The target is uroporphyrinogen-III synthase from Sphingomonadaceae, an enzyme of tetrapyrrole biosynthesis. The site spans a strand, the loop after it and neighbouring helices.

Target sequence: MSPPLIVFRPEPGASATAKRARAEGWAVTLLPLFEIVPIAWQPPDADNFDAVLMTSANAVRCGGPRLADYHGLPLYAVGGQSAEAARKYGFGTVIAGETNVAELADRIRAEGAVRLFHPCGEHRRTFDESGLGIVHVPVYAARRTAPPDLAQAIGDEAILLVHSPRAARYLDTLCTAQSIARGTVSLVAISEAALAEAGTGWRAALAAERSTDAAMLAAASSLGGRSAIG

Starting 76-residue minibinder: MNIEYAKKEYPGAEWLLDYMEFLVPTFKRGEVEEMKEMIKFQLSKKHMKFFLDYLKENKIEGKEEIAKIVEELLKE

Predicted complex (target, then binder):
């Protein structure tokens, strides 16, 4: 009898992880520890900017109707999901990066856009902003959830999949606060940084060899919990 | 009011409809002042009137309370 997998990441990643795991024969429960919600923001004057910087599709989705004030500006999107969201919501000139925000920033500098409006999350990754005048405006937050059935979903056999240090830390907090027994429950973290935040007392706990769902599922299988596919 | 009608009447209607669906959960979480600021900064007076119609046309818990807030903001 294979243990279920519990996936704690928010959408769309939760469904992507579940789809891969289910194709490998796992039973999967989704219990996101964070909810993406919009927050109030005051729109700065569009005339102050040369371009929009978009590092998350969530900023477009959550930013609201006042993002239309910036439709006349070119938009630099870090990746395809951000670019696709921006186009859907009416930005006419969308420049999609292929790799990371640092390379996109180099392109922005080379193209002469200096003053950037960056609608972003309340907690954002940092990068080298030298040579750019970026105004960061939080328009969404990742709020911790209070999953109502955490102890029930975990039970005494699950394998927990944790996709970030912040999720690992919050999971540890929840398990401690609810006195969840860990000794029969295994954990696979996406990285050593996430594993370091997960706390102790797990039946088995390890980091995936790579920061991919495939490597996380390989690690879960190594714990002897997966039934035969088929 | 449906999406096709809204598209004719309000520029950015798809954003407006999606955003309005965030306002109700914000109210339900007890974040009333956050919802007020979201409305104040993101919705024009025309958008606020559209939101009142949206509340009337849908089954929404707390819609009377939300509508009262929107009507107060319209007076400002």
């Amino acid at each position: 009898m294979s243990p279920p997998l519990i996936v704690f990441r928010p959408e769309p990643g939760a469904s992507a992880t579940a789809k891969r795991a289910r194709a490998e024969g796992w039973a999967v429960t989704l219990l996101p520890l964070f909810e993406i919600v919009p927050i109030a923001w005051q729109p700065p004057d569009a005339d102050n900017f040369d371009a929009v910087l978009m590092t998350s599709a969530n900023a477009v989705r959550c930013g609201g109707p006042r993002l239309a004030d910036y439709h006349g500006l070119p938009l630099y999107a870090v990746g395809g999901q951000s670019a696709e969201a921006a186009r859907k919501y009416g930005f006419g000139t969308v420049i999609a990066g292929e790799t990371n925000v640092a390379e996109l920033a180099d392109r922005i500098r080379a193209e002469g856009a200096v003053r950037l409006f960056h609608p972003c999350g309340e907690h954002r990754r940092t990068f080298d902003e030298s040579g750019l005048g970026i105004v960061h405006v939080p328009v969404y937050a990742a709020r911790r959830t209070a999953p109502p059935d955490l102890a029930q979903a975990i039970g005494d056999e699950a394998i927990l999949l944790v996709h970030s240090p912040r999720a690992a830390r919050y999971l540890d907090t929840l398990c401690t606060a609810q006195s969840i027994a860990r000794g029969t429950v295994s954990l696979v973290a996406i990285s050593e940084a996430a594993l370091a935040e997960a706390g102790t007392g797990w039946r088995a706990a390890l980091a995936a060899e790579r920061s991919t769902d495939a490597a996380m599922l390989a690690a879960a299988s190594s714990l002897g919990g997966r039934s035969a596919i088929g | 009011m449906n999406i096709e009608y809204a598209k004719k009447e309000y520029p950015g209607a798809e954003w407006l409809l999606d955003y309005m669906e965030f306002l109700v959960p914000t109210f339900k979480r007890g974040e009333v002042e956050e919802m007020k600021e979201m409305i104040k900064f993101q919705l024009s007076k025309k958008h606020m009137k559209f939101f009142l119609d949206y509340l009337k046309e849908n089954k929404i818990e707390g819609k009377e309370e939300i509508a009262k807030i929107v009507e107060e903001l319209l007076k400002e």

All structures and outcomes here come from computation, not experiment. Changes are always to the binder, and each design is compared with the baseline, the best design so far.

## Design 1

Binder E14, in helix 2, only grazes target K88. What is the expected binding outcome of E14Q?

Result: Probably improved binding, so E14Q enters the baseline. Q14 brushes target Y89, which explains little. Elsewhere, binder Q42 gains contact with target G64 and P65 but loses a hydrogen bond to the target's W41 backbone.

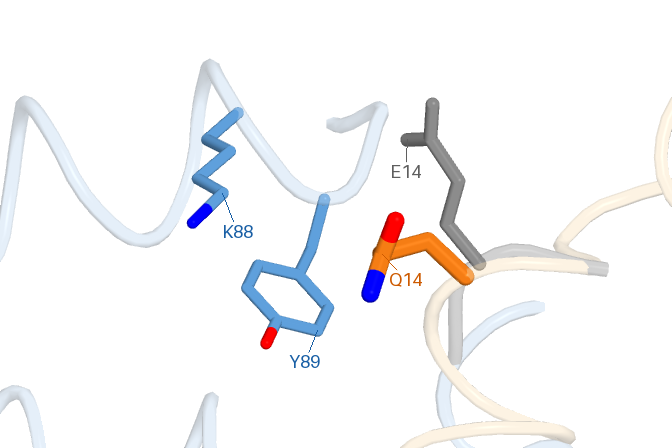
E14Q near target K88 and Y89, with the old side chain gray, the new one orange and target residues blue. Here and below, any dashes link polar atoms that lie close in one sampled model; the text follows the consensus of the predictions, so the two can differ.

## Design 2

Binder Q42, in helix 3, lies against target W41, G64, P65 and R66 and hydrogen-bonds to the R66 backbone. Is Q42N predicted to improve on the baseline?

Result: No, it is a predicted step backward. N42 touches only target W41, bonding to its backbone. One carbon shorter, it seems unable to span both stretches of the target.

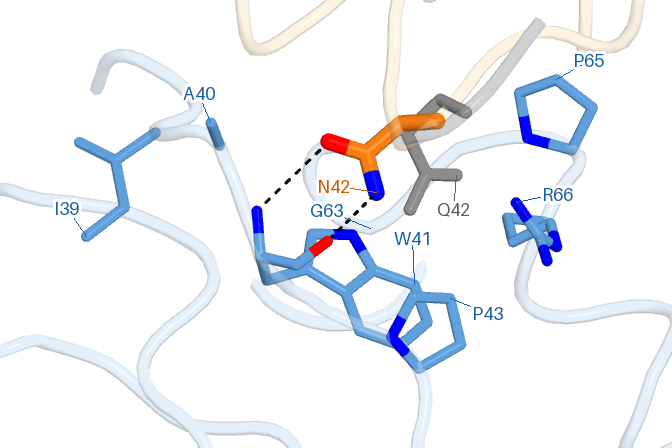
Q42N near target W41, P65 and R66.

## Design 3

Binder W15, in helix 2, nestles among target G64, P65, L67, A68, H71, Y89 and F91 and hydrogen-bonds to the V60 backbone. Binder Q42 bridges target W41 and R66. Would you keep W15N+Q42K or drop it?

Result: Drop it; predicted binding suffers badly. No reliable binding mode emerges. Asparagine probably underfills the largely nonpolar pocket, though lysine beside target R66 could also hurt.

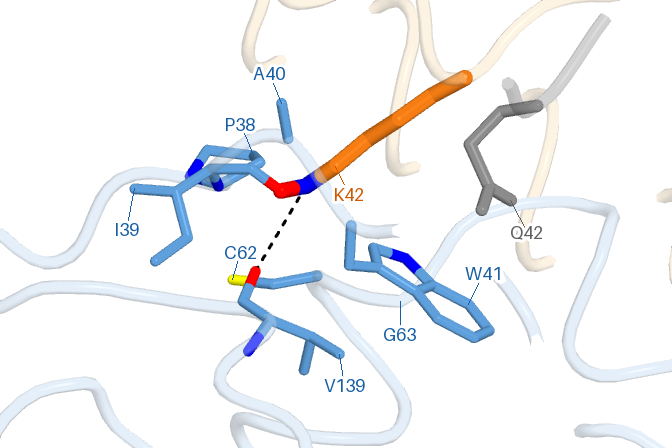
Q42K near target A40, W41 and G63.

## Design 4

Binder W15 fills that pocket, while binder R29 forms a salt bridge with target E35, touches V37 and sits near the like-charged R143. Is W15Q+R29E tolerated without loss of affinity?

Result: No, the predicted loss is large, and the binder's placement is uncertain. Removing the aromatic ring and putting an acid opposite target E35 are both plausible causes.

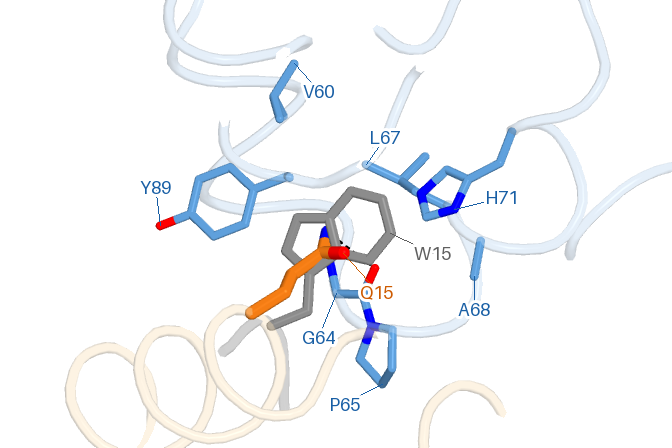
W15Q among target V60, P65, L67 and Y89.

## Design 5

In helix 2, binder Y19 covers target P38 and C62 through P65, and binder F22 touches P38 and C62. Could you say whether Y19F+F22L is favourable?

Result: It is predicted to be neutral, and the baseline stays. F19 retains target G64 and P65, L22 retains P38, and binder L43 gains P65. Other nonpolar side chains appear to serve here despite narrower contact.

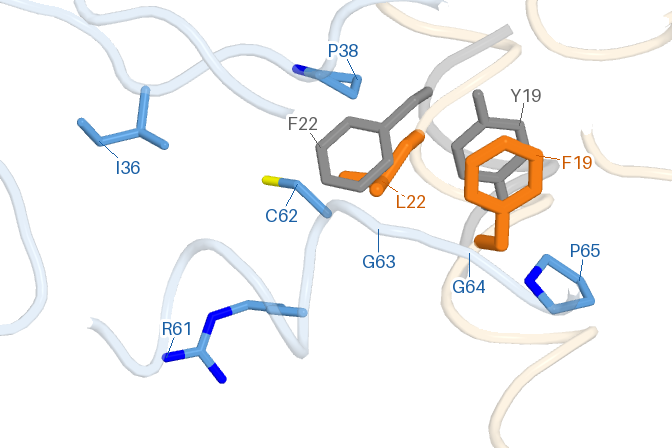
Y19F+F22L near target P38, C62, G64 and P65.

## Design 6

In helix 3, binder E37 skims target A40. Binder F41 rests on target W41 and Q42, its backbone hydrogen-bonding to R66. Is E37D+F41Q affinity-enhancing, affinity-reducing or affinity-neutral?

Result: Affinity-reducing, by prediction. D37 remains peripheral. Q41 keeps both packing partners and hydrogen-bonds to target Q42, but the R66 bond disappears. An amide may cover target W41 less well than a ring, although D37 could contribute.

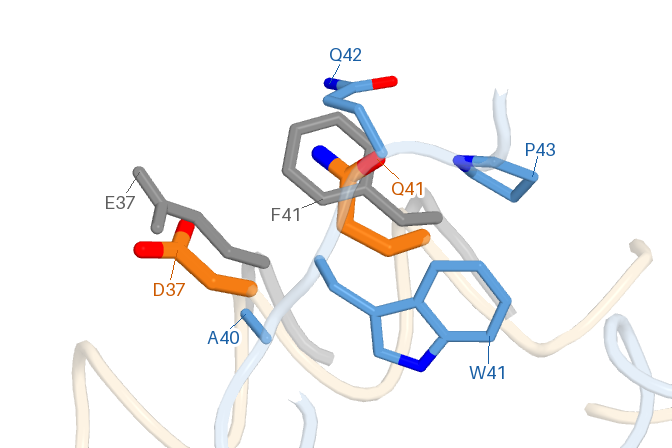
E37D+F41Q near target A40, W41 and Q42.

## Design 7

Binder M38, in helix 3, sits against target P38 and A40. What is the expected binding outcome of M38K?

Result: Probably much diminished binding, with no dependable model of the complex. This single change likely forces a charge onto a nonpolar patch that methionine suits.

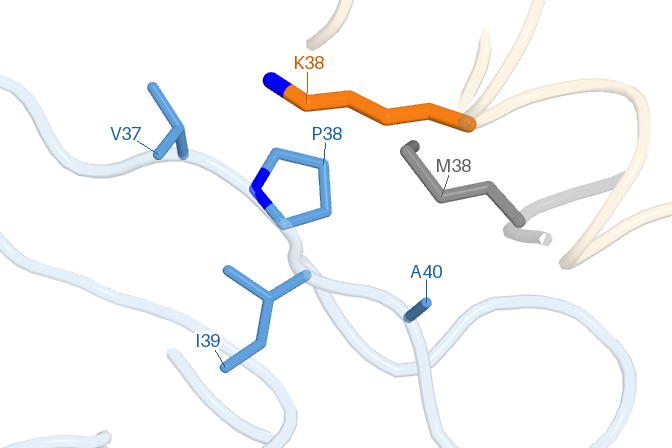
M38K near target P38, I39 and A40.

## Design 8

Binder W15 occupies the pocket by target L67 and Y89, and binder Q42 bonds to the target's R66 backbone. Is W15S+Q42Y predicted to beat the baseline?

Result: No, it is a large predicted step backward, and the binder finds no convincing position. Serine would leave the pocket mostly empty and tyrosine may crowd its neighbours, but their effects cannot be separated.

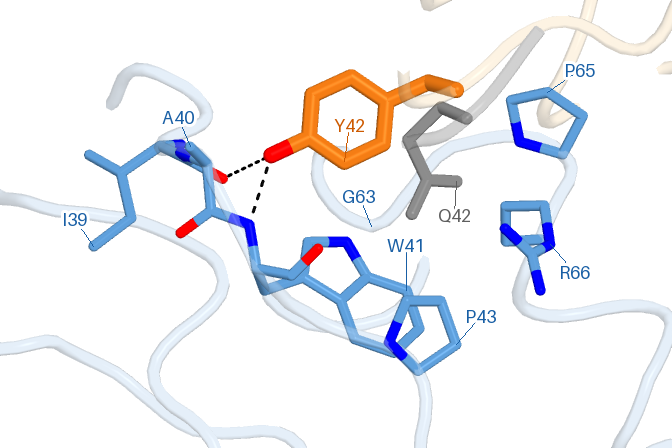
Q42Y near target W41, P65 and R66.

## Design 9

Binder E31, in a loop, forms a salt bridge with target R143, and binder H47, in helix 4, touches target P65. Would you keep E31M+H47Y or drop it?

Result: Drop it; computed binding falls sharply. M31 hardly reaches target R143, and Y47 makes no lasting contact. The missing charge pair, the lost proline contact or both may be responsible.

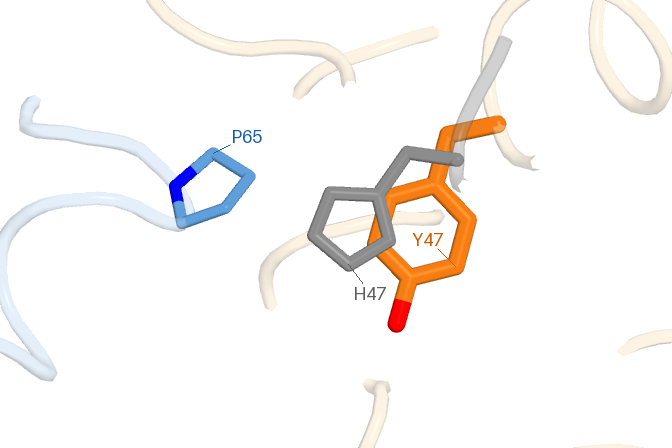
H47Y near target P65.

## Design 10

Binder F41 leans on target W41 and Q42, while binder Q42 reaches across to target G64 through R66. Is F41L+Q42H tolerated without loss of affinity?

Result: No, much of the predicted affinity is lost. L41 leaves target W41. H42 hydrogen-bonds to that tryptophan and touches target A40, but gives up G64, P65 and the R66 backbone bond. The new contacts apparently cannot make up for the old.

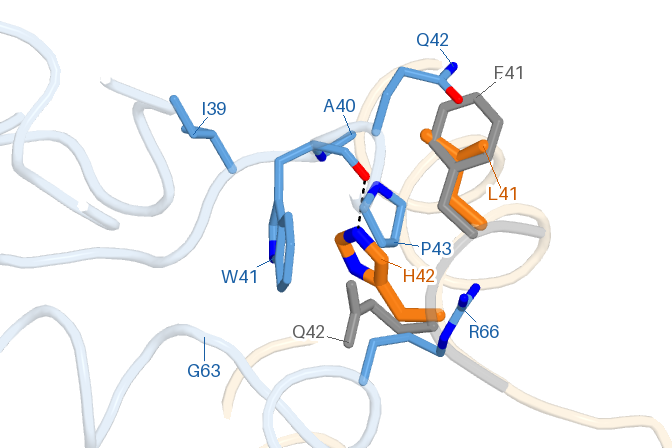
F41L+Q42H near target A40, W41, Q42 and R66.

## Design 11

Binder Q14 brushes target Y89, and binder W15 fills the adjacent pocket, bonding to the target's V60 backbone. Could you say whether Q14L+W15F is favourable?

Result: Yes, it is predicted to be favourable, and both changes join the baseline. L14 settles against target K88 and Y89. F15 loses the hydrogen bond and target F91, but touches V60 and keeps the other pocket contacts. Nonpolar packing seems to matter more than that bond, though neither change can be credited alone.

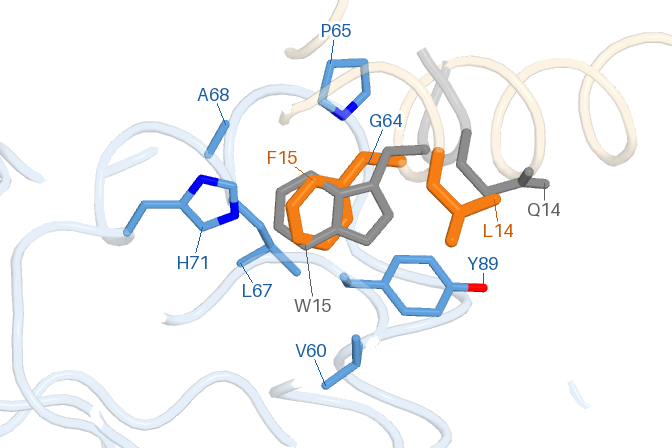
Q14L+W15F near target V60, L67, H71 and Y89.

## Design 12

Binder Y19 covers target P38 and C62 through P65, while binder E37 lies at the margin by target A40. Is Y19K+E37L affinity-enhancing, affinity-reducing or affinity-neutral?

Result: Strongly affinity-reducing in the prediction, with no trustworthy docked arrangement. Lysine is the likelier cause, since it replaces a flat ring with a flexible, charged chain over a surface rich in glycine and proline.

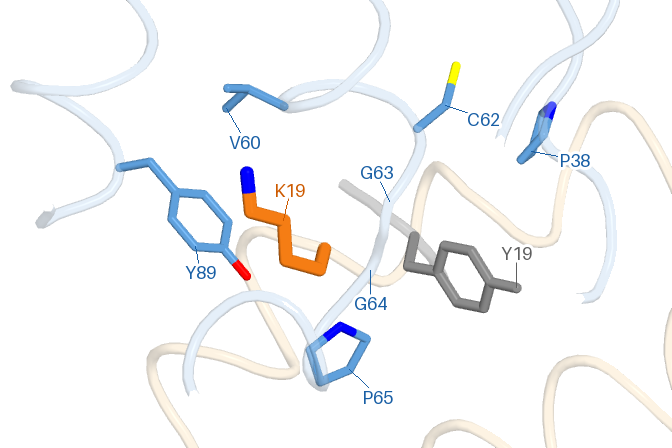
Y19K near target C62, G63, G64 and P65.

## Design 13

Binder F41 now touches target A40, W41 and Q42. What is the expected binding outcome of F41Y?

Result: Probably unchanged binding, so F41 stays. Y41 loses target A40, keeps W41 and Q42, and adds a hydrogen bond to the latter. The ring appears sufficient, with no net benefit from the hydroxyl.

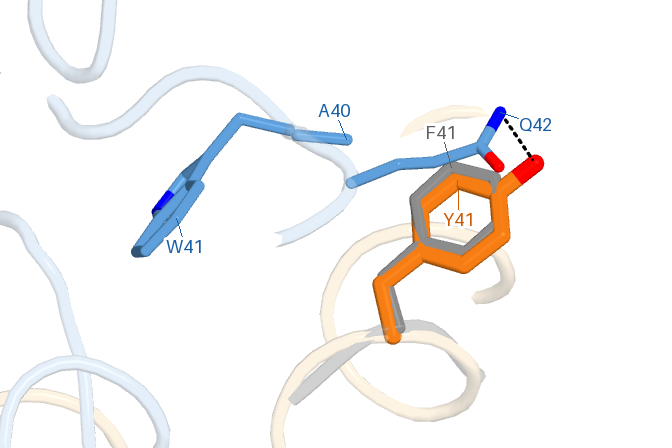
F41Y near target A40, W41 and Q42.

## Design 14

Binder G12, in helix 2, is just within reach of target A68 and H71, and binder F22 rests on target P38 and C62. Is G12E+F22L predicted to improve on the baseline?

Result: Yes, it is a predicted improvement, and both changes carry forward. E12 meets target P65, L22 keeps both partners, and binder Q42 regains its bond to the target's W41 backbone. Replacing glycine may also steady the helix. F22L was part of a neutral pair earlier, which hints at G12E without isolating it.

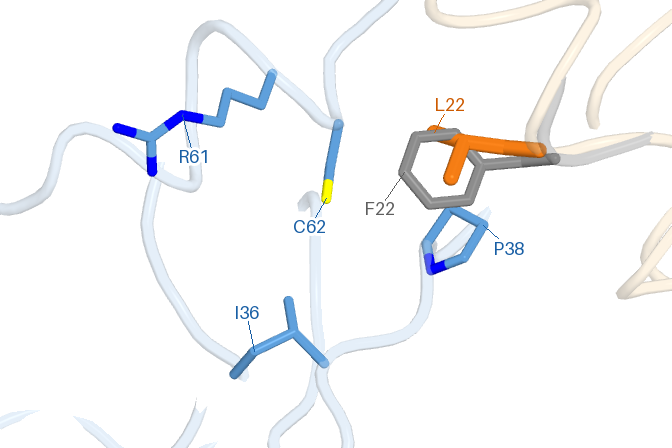
F22L near target P38 and C62.

## Design 15

Binder F15 sits in the pocket lined by target V60, L67, H71 and Y89, and binder L16 touches target P65. Would you keep F15W+L16F or drop it?

Result: Drop it; modelled binding suffers greatly. F16 still touches target P65, but W15 misses V60 and H71, and binder E34 loses its bond to the target's A40 backbone. Tryptophan fitted earlier, so F16, or the combined bulk in this altered helix, may be shifting the binder.

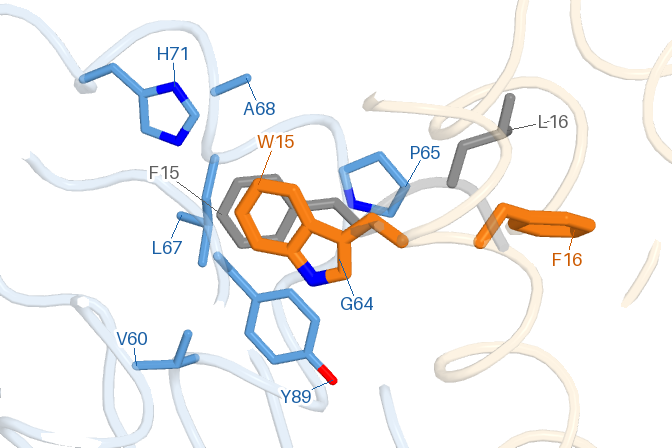
F15W+L16F near target V60, P65, H71 and Y89.

## Design 16

Binder F41 covers target A40, W41 and Q42, while binder Q42 hydrogen-bonds to the backbones of target W41 and R66. Is F41M+Q42R tolerated without loss of affinity?

Result: No, predicted affinity drops steeply, and the complex cannot be modelled with confidence. Methionine removes the ring, and arginine brings length and positive charge near target R66. Either could disrupt the fit.

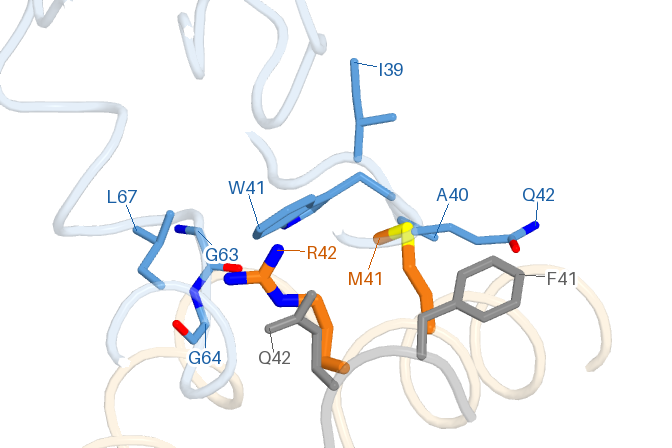
F41M+Q42R laid onto the earlier design's pose, near target A40, W41, Q42 and G64.

## What the target wants

The best is design 14, which differs from the start by G12E+E14L+W15F+F22L. It is predicted to bind far better, with a confidently modelled interface.

Final sequence: MNIEYAKKEYPEALFLLDYMELLVPTFKRGEVEEMKEMIKFQLSKKHMKFFLDYLKENKIEGKEEIAKIVEELLKE

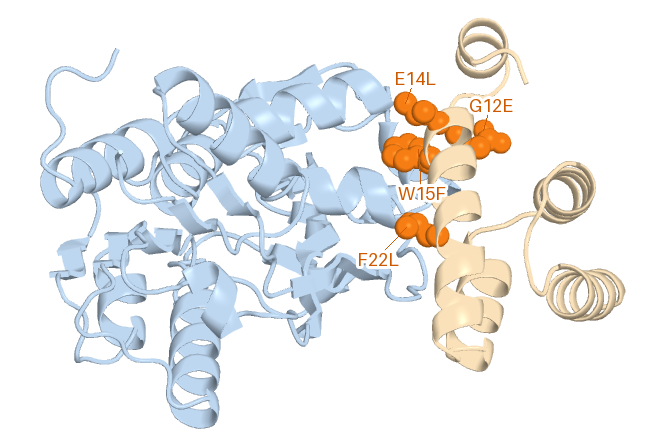
The final complex, with the target pale blue, the binder pale orange and side chains that differ from the start as orange spheres.

On binder helix 2, the predictions favor an aromatic ring at 15 in the pocket by target V60, L67 and Y89, and another at 19 over G64 and P65. Leucine suits 14, 16 and 22, and glutamate suits 12. On helix 3, they favor methionine at 38 against target P38 and A40, phenylalanine or tyrosine at 41 against W41, and glutamine at 42 to reach the W41 and R66 backbones. Binder R29 and E31, which form salt bridges, and H47 on target P65 look worth keeping.

The predictions argue most directly against lysine at binder position 38 and a shorter amide at 42. Evidence from paired changes also cautions against smaller polar residues at 15, lysine at 19, non-aromatic residues at 41, bulky or basic residues at 42, and enlarging 15 and 16 together.